# Substitutions in a minibinder against an Aquabacterium PEP-CTERM protein

The starting design is a 66-residue minibinder that lays two helices against its target, a PEP-CTERM protein-sorting domain-containing protein from Aquabacterium. All structures and binding changes here are computed predictions, not observations.

Target sequence: MKFALKSIVAATAFVAAGMASAASVTVPANTAYNGLSFSGAGSLSFSADLLGALDTGKVSVAGYGAATATVTKDSDGYYTQVSAAAPITALTIDSSTYNVMSAATSGGATQTAPVLKSVSSGGSLTVTDLNVDLANKKVYATIIGGNGVGTLNNFYLWDIGSITGATSVTGAGSFTTTMTGLSITSAGFNTFVQSLGLLNLGKSALSGVTDFGTITSTIVAKNVAVVPEPSTYALMALGLVGMGVVARRRK

Starting binder: DEEMSREERIEELMQAIMKLMRILHRMMRERHRRGGDGGDDEDRAYKSLKRRLNELLQELQKLEDQ

A model of the two together, with the target as the first chain:
């Protein structure tokens, strides 16, 4: 009985672990996966709180890499809109449910802080190549920061407060997901401070930003024919014959 | 004293600026919570305080450049 109980528990644990470890797959944009091809874009819209902080520091914003920035100001020169739209480069999906676990984009935005005594000693901050982890409600980015920060890859920048809209891509269609309540991590805050050279007033302005904005992701899934490329067939055939022929000759 | 040092004038101005920034951030959160539906009077008040903040920041820069 004790032996049989231990065996049953171990077998149950394997089945439960296998089910809980359902495979995920990363699908590059515009490549075929199980009869579907995915494309789309992510847009980050800066919160009103962040725009106010940018106004205080007279921080300029420009697009970086493959992203397109939209920047508008009122007649007094205060920001009314800052957003960056970037193409999706890959999705990580659950292979059984097609739930979107994460989405990666290329490009971002660069913020440049001028020298303003008590506000900033000057600096720059690029936030680019976002990887939005929907499963864990986290946003990662590549940071390129001035003032000695340099390049930080896969940097844990924001937590997501709320996710609404589509969470799976189970066929052809357009799927829109909205992520709101982006709160900065402690490491993110410190990195922004250093990169932008923020001083007492600049740190105070940034500390008032409890919500950095909204990410809207639109994924377009299209039906595609599931036909292996000729090079794939040739590579598989050559791999079998070539490895065998070369191996026999060398041995 | 009857005469404030440049550094004391800067510190007072910084404190006024920080207080005004906090007020403006609060007003912006209240507008966002209501879906951006502020009345004309609230919009004018917000713009007036934002201009005042910019004036204080400009004054601070002038004072720090002395």

On the binder's first helix, Met14, Ile17 and Met18 gather around target Leu201, Met21 and His25 rest on Ala205, and Met28 reaches Ala48. The second helix is more polar: its Lys50, Arg51 and Asp65 form salt bridges with target Asp55, Asp76 and Lys117, respectively. Each mutant is built on, and compared with, the best design so far, called the baseline.

## 1. Lysine 50 to asparagine

Changing binder lysine 50 to asparagine is predicted to loosen binding. Lys50, on the second helix, pairs with target Asp55 and lies against Tyr78. Asparagine is shorter and neutral, so it cannot keep the salt bridge, and the mutant has no reliable pose.

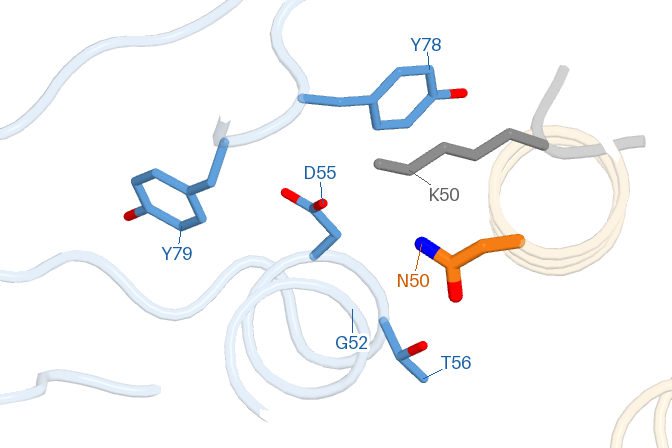
Lysine 50 to asparagine near target Asp55 and Tyr78, with the old side chain gray, the new one orange and target residues blue. Only one of the repeated predictions is pictured each time, with dashes for its possible hydrogen bonds; only those that persist from model to model count as bonds in the text.

## 2. Lysine 50 to glutamate

Per the model, lysine 50 to glutamate probably lowers affinity. The substitution puts a negative charge where the binder paired with target Asp55. Repulsion is a reasonable inference, although the mutant's placement is uncertain.

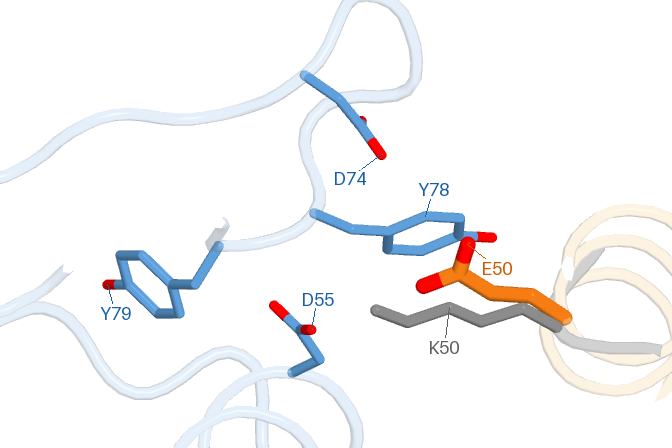
Lysine 50 to glutamate, laid onto the baseline pose near target Asp55, Asp74 and Tyr78.

## 3. Lysine 50 to methionine

Introduced into the baseline, lysine 50 to methionine produces a predicted loss in binding. Methionine has roughly lysine's reach and could in principle still lie against target Tyr78, yet no dependable pose emerges. All three replacements remove the positive charge, suggesting that it matters here. Lys50 stays.

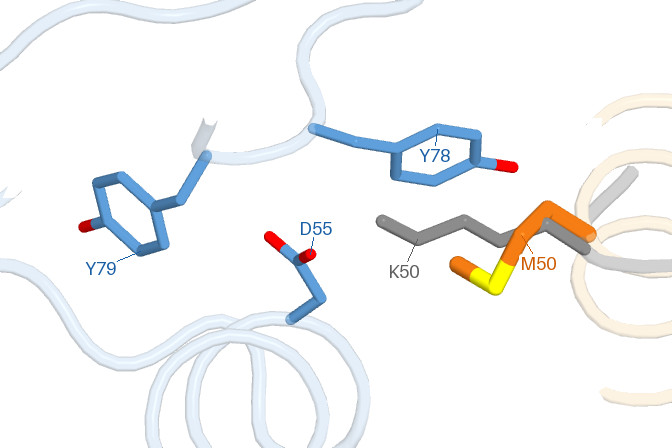
Lysine 50 to methionine, laid onto the baseline pose near target Asp55 and Tyr78.

## 4. Methionine 21 to tyrosine

The computed verdict on methionine 21 to tyrosine is destabilizing for binding. Binder Met21 fits a flexible chain against the small target Ala205. A rigid ring may be too bulky there, but the mutant's pose is too uncertain to confirm crowding.

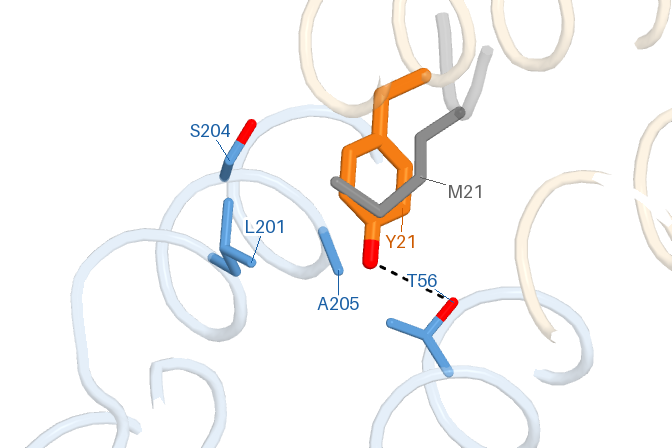
Methionine 21 to tyrosine near target Leu201, Ser204 and Ala205.

## 5. Glutamate 64 to lysine

Glutamate 64 to lysine strengthens predicted binding, and the mutant becomes the baseline. Near the end of the second helix, Lys64 retains glutamate's packing on target Lys117 and its hydrogen bond to Ser118. A backbone hydrogen bond to Lys117 disappears, while binder Gln61 gains packing on that residue. This extra contact may help, but the contacts do not fully explain why a positive charge is favored beside a target lysine.

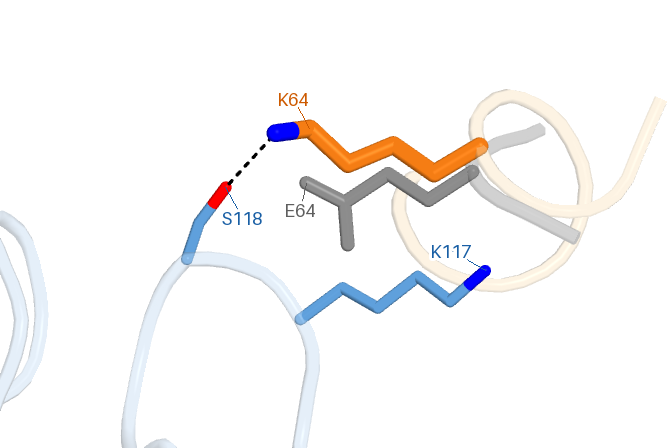
Glutamate 64 to lysine beside target Lys117 and Ser118.

## 6. Leucine 57 to alanine

With leucine 57 changed to alanine, the binder is expected to hold the target far more loosely. In the baseline, Leu57 only grazes target Thr56, Val119 and Leu201, yet trimming it leaves no credible pose. It may fill space between these residues or brace the binder's own helices.

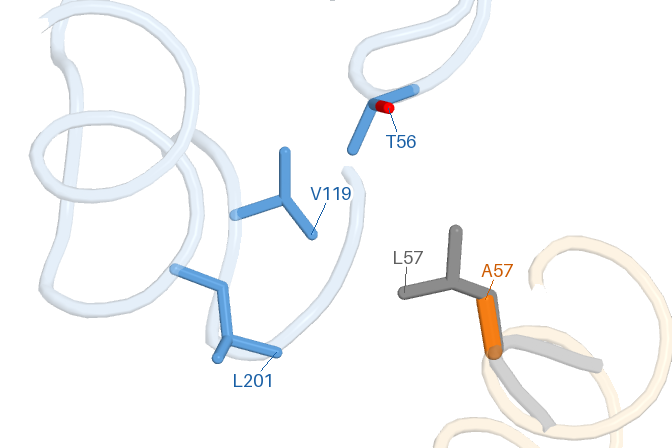
Leucine 57 to alanine, laid onto the baseline pose near target Thr56, Val119 and Leu201.

## 7. Lysine 64 to valine

The model suggests that lysine 64 to valine sharply lowers affinity, and it cannot place the mutant with confidence. Valine has no polar tip for target Ser118 and less length to lay along Lys117. Its branching near the backbone also suits helices poorly, which may add to the cost.

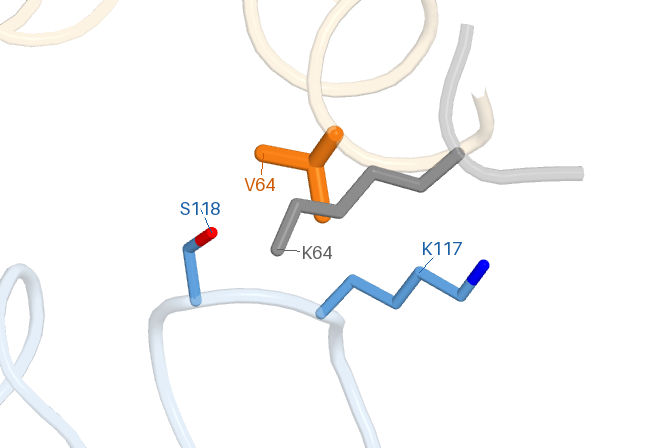
Lysine 64 to valine beside target Lys117 and Ser118.

## 8. Asparagine 54 to tyrosine

Asparagine 54 to tyrosine produces a large predicted loss in binding. Binder Asn54 hydrogen-bonds to target Lys58 and sits against Tyr78. The long phenol side chain may not fit between them, though no trustworthy pose is available to show this.

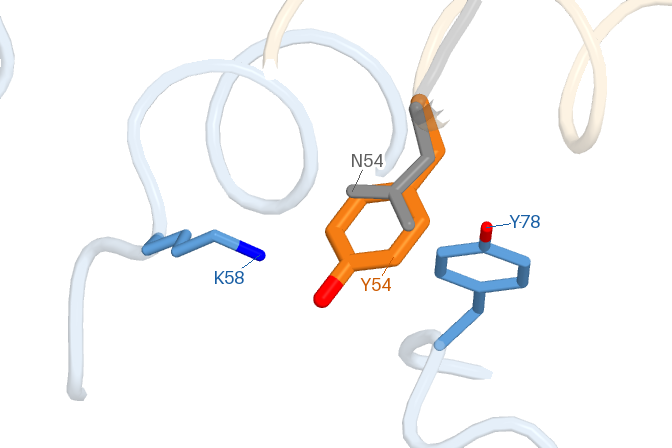
Asparagine 54 to tyrosine, laid onto the baseline pose near target Lys58 and Tyr78.

## 9. Leucine 60 to valine

Leucine 60 to valine is computed to be strongly destabilizing for binding, with the pose left unresolved. Binder Leu60 makes only glancing contact with target Lys117, Ser118 and Leu201, which hardly explains so large an effect. Shorter, branched valine may disturb the second helix or its packing.

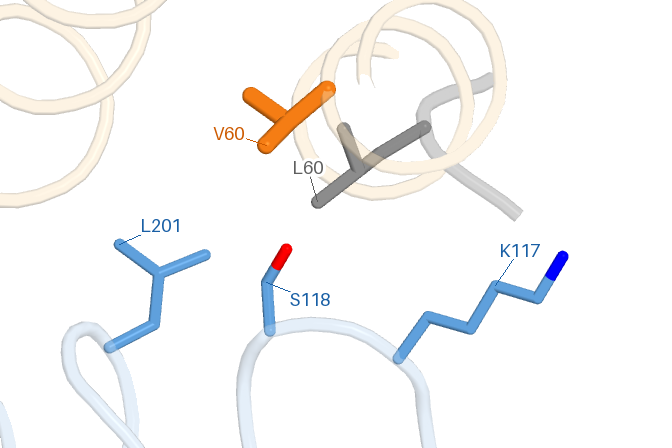
Leucine 60 to valine near target Lys117, Ser118 and Leu201.

## 10. Methionine 28 to phenylalanine

Methionine 28 to phenylalanine greatly weakens modelled binding. Binder Met28 rests on target Ala48, next to the acidic Asp49. A stiff, nonpolar ring plausibly suits this partly polar spot less well than a flexible chain, but the mutant has no settled pose.

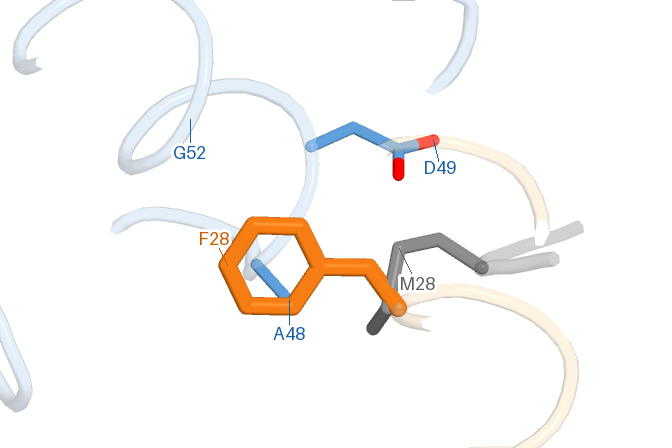
Methionine 28 to phenylalanine near target Ala48, Asp49 and Gly52.

## 11. Methionine 28 to arginine

Methionine 28 to arginine is predicted to tighten binding and joins Lys64 in the baseline. Arg28 keeps the contact with target Ala48 and adds packing and a salt bridge with Asp49. Its flexible stem appears to do methionine's job while its tip meets a complementary charge. The gain comes even though binder His25 stops packing on target Gly208.

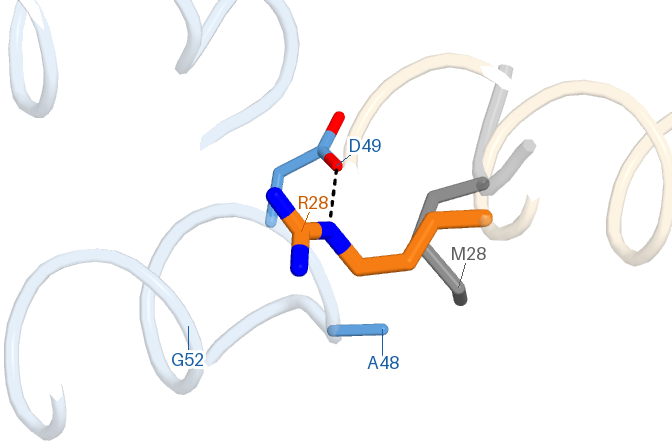
Methionine 28 to arginine near target Ala48, Asp49 and Gly52.

## 12. Lysine 47 to arginine and asparagine 54 to threonine

Per the model, lysine 47 to arginine together with asparagine 54 to threonine probably lowers affinity by a wide margin. In the baseline, binder Lys47 pairs with target Asp76, and Asn54 hydrogen-bonds to target Lys58. Arginine preserves the charge, while threonine shortens the reach and is a poorer helix former. The mutant's pose is unreliable, and neither substitution can be blamed individually.

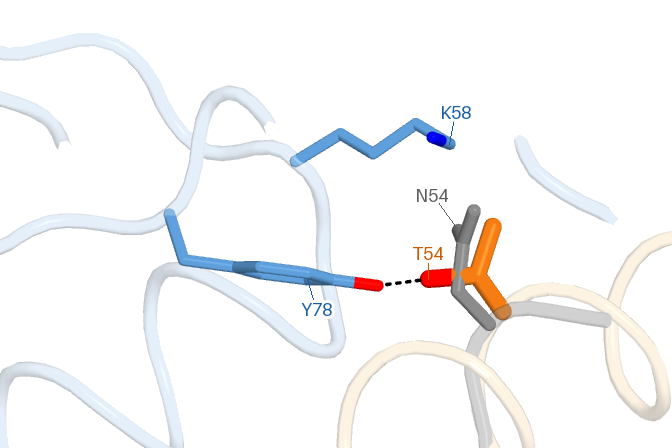
Asparagine 54 to threonine near target Lys58 and Tyr78.

## 13. Lysine 64 to leucine

Introduced into the baseline, lysine 64 to leucine produces a predicted drop in binding. Leu64 still packs on target Lys117 but loses the hydrogen bond to Ser118. Taken with the valine mutant, this suggests that packing alone is not enough and that a polar tip is valuable.

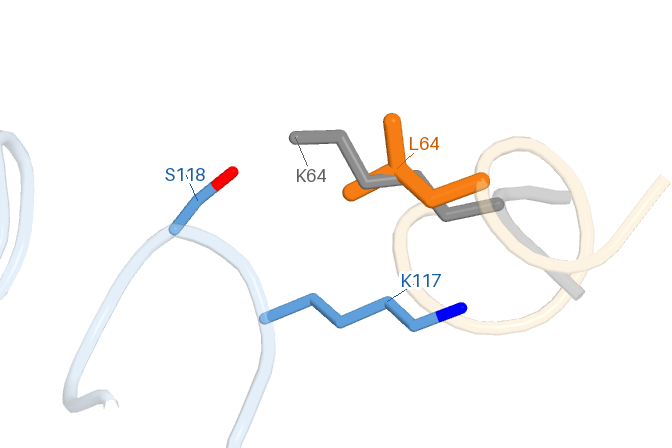
Lysine 64 to leucine beside target Lys117 and Ser118.

## 14. Methionine 21 to tyrosine

On the baseline carrying Arg28 and Lys64, methionine 21 to tyrosine is predicted to be strongly destabilizing for binding. Met21 still rests on target Ala205, and the mutant again lacks a convincing pose. The same direction in two backgrounds supports the inference that tyrosine fits poorly here.

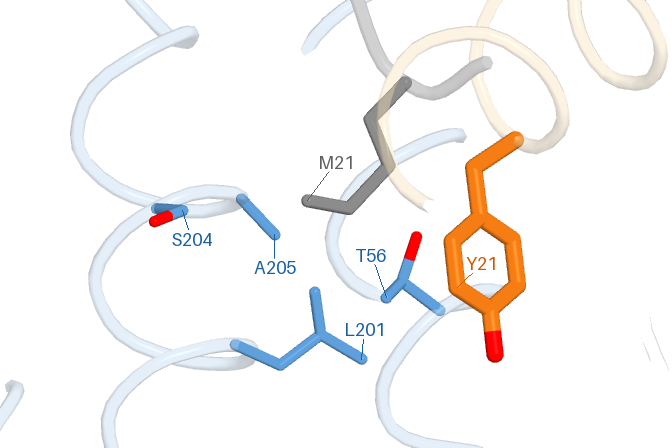
Methionine 21 to tyrosine near target Thr56, Leu201 and Ala205.

## 15. Methionine 14 to tyrosine

Methionine 14 to tyrosine severely weakens computed binding. Binder Met14 lies against target Ser118 and Leu201, bridging a loop and a helix. Tyrosine may be too broad and rigid for that junction, although the mutant's position on the target is in doubt.

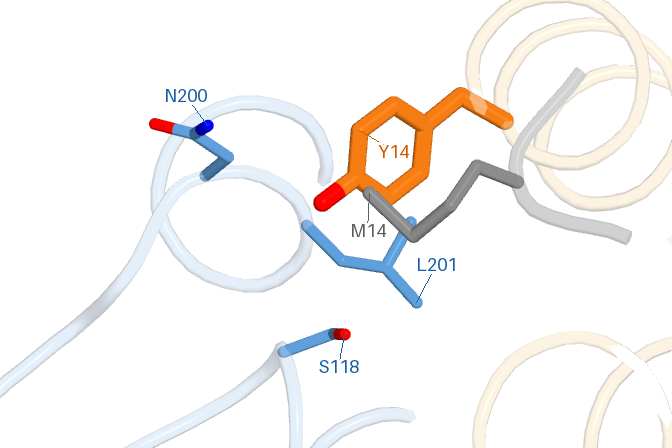
Methionine 14 to tyrosine near target Ser118, Asn200 and Leu201.

## 16. Lysine 50 to arginine and asparagine 54 to histidine

With lysine 50 to arginine and asparagine 54 to histidine, the binder is predicted to bind more tightly, and both substitutions enter the baseline. Arg50 gives up lysine's contacts with target Asp55 and a backbone hydrogen bond to Tyr78. It still packs on Tyr78 and now forms salt bridges with both Asp74 and Asp76. His54 trades asparagine's hydrogen bond to target Lys58 for packing on Asp55 and Tyr78.

Arginine's broad charged tip seems suited to the acidic loop, while a ring smaller than tyrosine's takes over contact with Asp55. Neither substitution is tested alone, so the gain belongs to the pair.

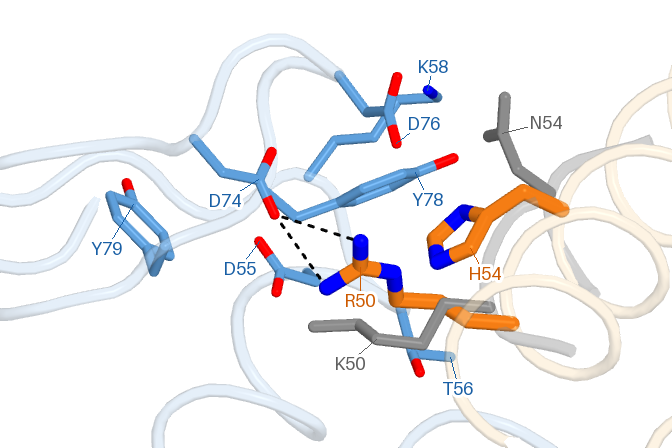
Lysine 50 to arginine and asparagine 54 to histidine among target Asp55, Lys58, Asp74, Asp76 and Tyr78.

## 17. Arginine 29 to histidine and glutamine 58 to aspartate

Arginine 29 to histidine plus glutamine 58 to aspartate probably leaves affinity about the same, according to the model. Binder position 29 has no lasting target contact before or after. Binder Asp58 gains a salt bridge to target Lys58 where glutamine had no stable partner. That bridge may barely repay the cost of shedding water, or the two substitutions may offset each other. Neither is kept.

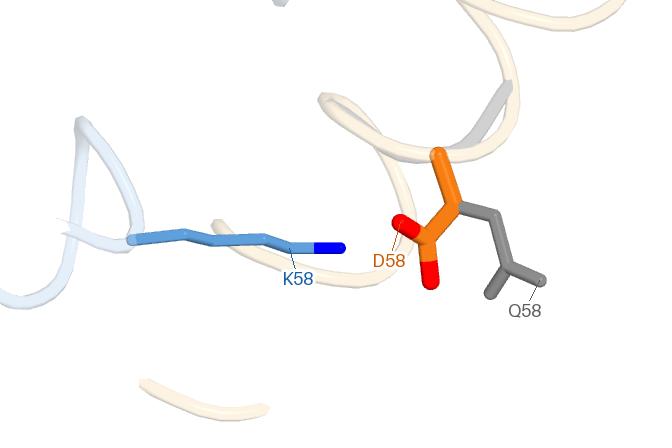
Binder glutamine 58 to aspartate beside target Lys58.

## 18. Aspartate 65 to serine

Aspartate 65 to serine produces essentially no net change in predicted binding. Binder Asp65 forms a salt bridge with target Lys117, which serine only brushes. At the end of the helix, this bridge is probably exposed to water and worth little. The baseline keeps Asp65.

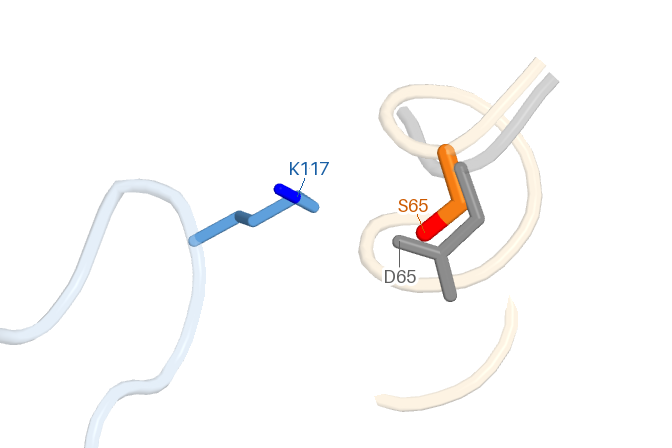
Aspartate 65 to serine beside target Lys117.

## The final design and what the target favors

The best design is mutant 16, which carries Arg28, Arg50, His54 and Lys64. It has a confidently modelled interface and is predicted to bind far better than the starting design.

Final binder: DEEMSREERIEELMQAIMKLMRILHRMRRERHRRGGDGGDDEDRAYKSLRRRLHELLQELQKLKDQ

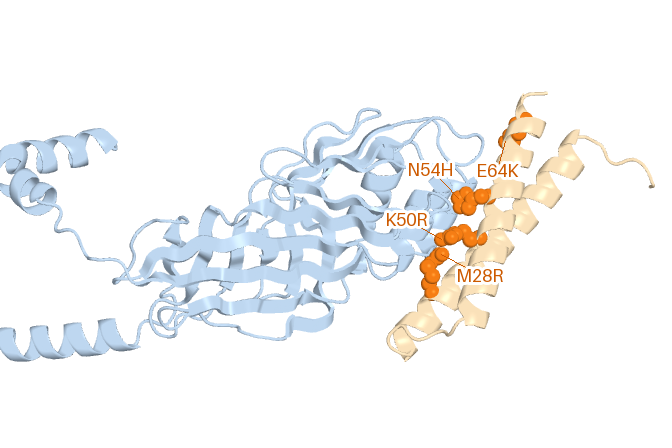
The final complex, with the target pale blue, the binder pale orange and the side chains that differ from the start as orange spheres.

The predictions favor a nonpolar patch of binder Met14, Ile17, Met18 and Met21 over target Leu201 and Ala205. They disfavor tyrosine at 14 or 21, and shortening Leu57 or Leu60, however light those leucines' contacts look.

Around that patch, they favor long, positive side chains facing the target's aspartates: binder Arg28 at Asp49, and Arg50 at Asp74 and Asp76, with His54 alongside on Asp55 and Tyr78. Binder His25 hydrogen-bonds to target Asp49 and the Gly208 backbone, and Arg51 pairs with Asp76, though neither is varied. Removing the positive charge at 50 is disfavored, as are phenylalanine at 28 and tyrosine at 54.

At the target's Lys117–Ser118 loop, binder Gln61 supplies packing and a hydrogen bond, and position 64 appears to need a long side chain with a polar tip. Lysine does best among those tried, and valine and leucine are the ones to avoid. Salt bridges from binder positions 58 and 65 show no clear predicted benefit.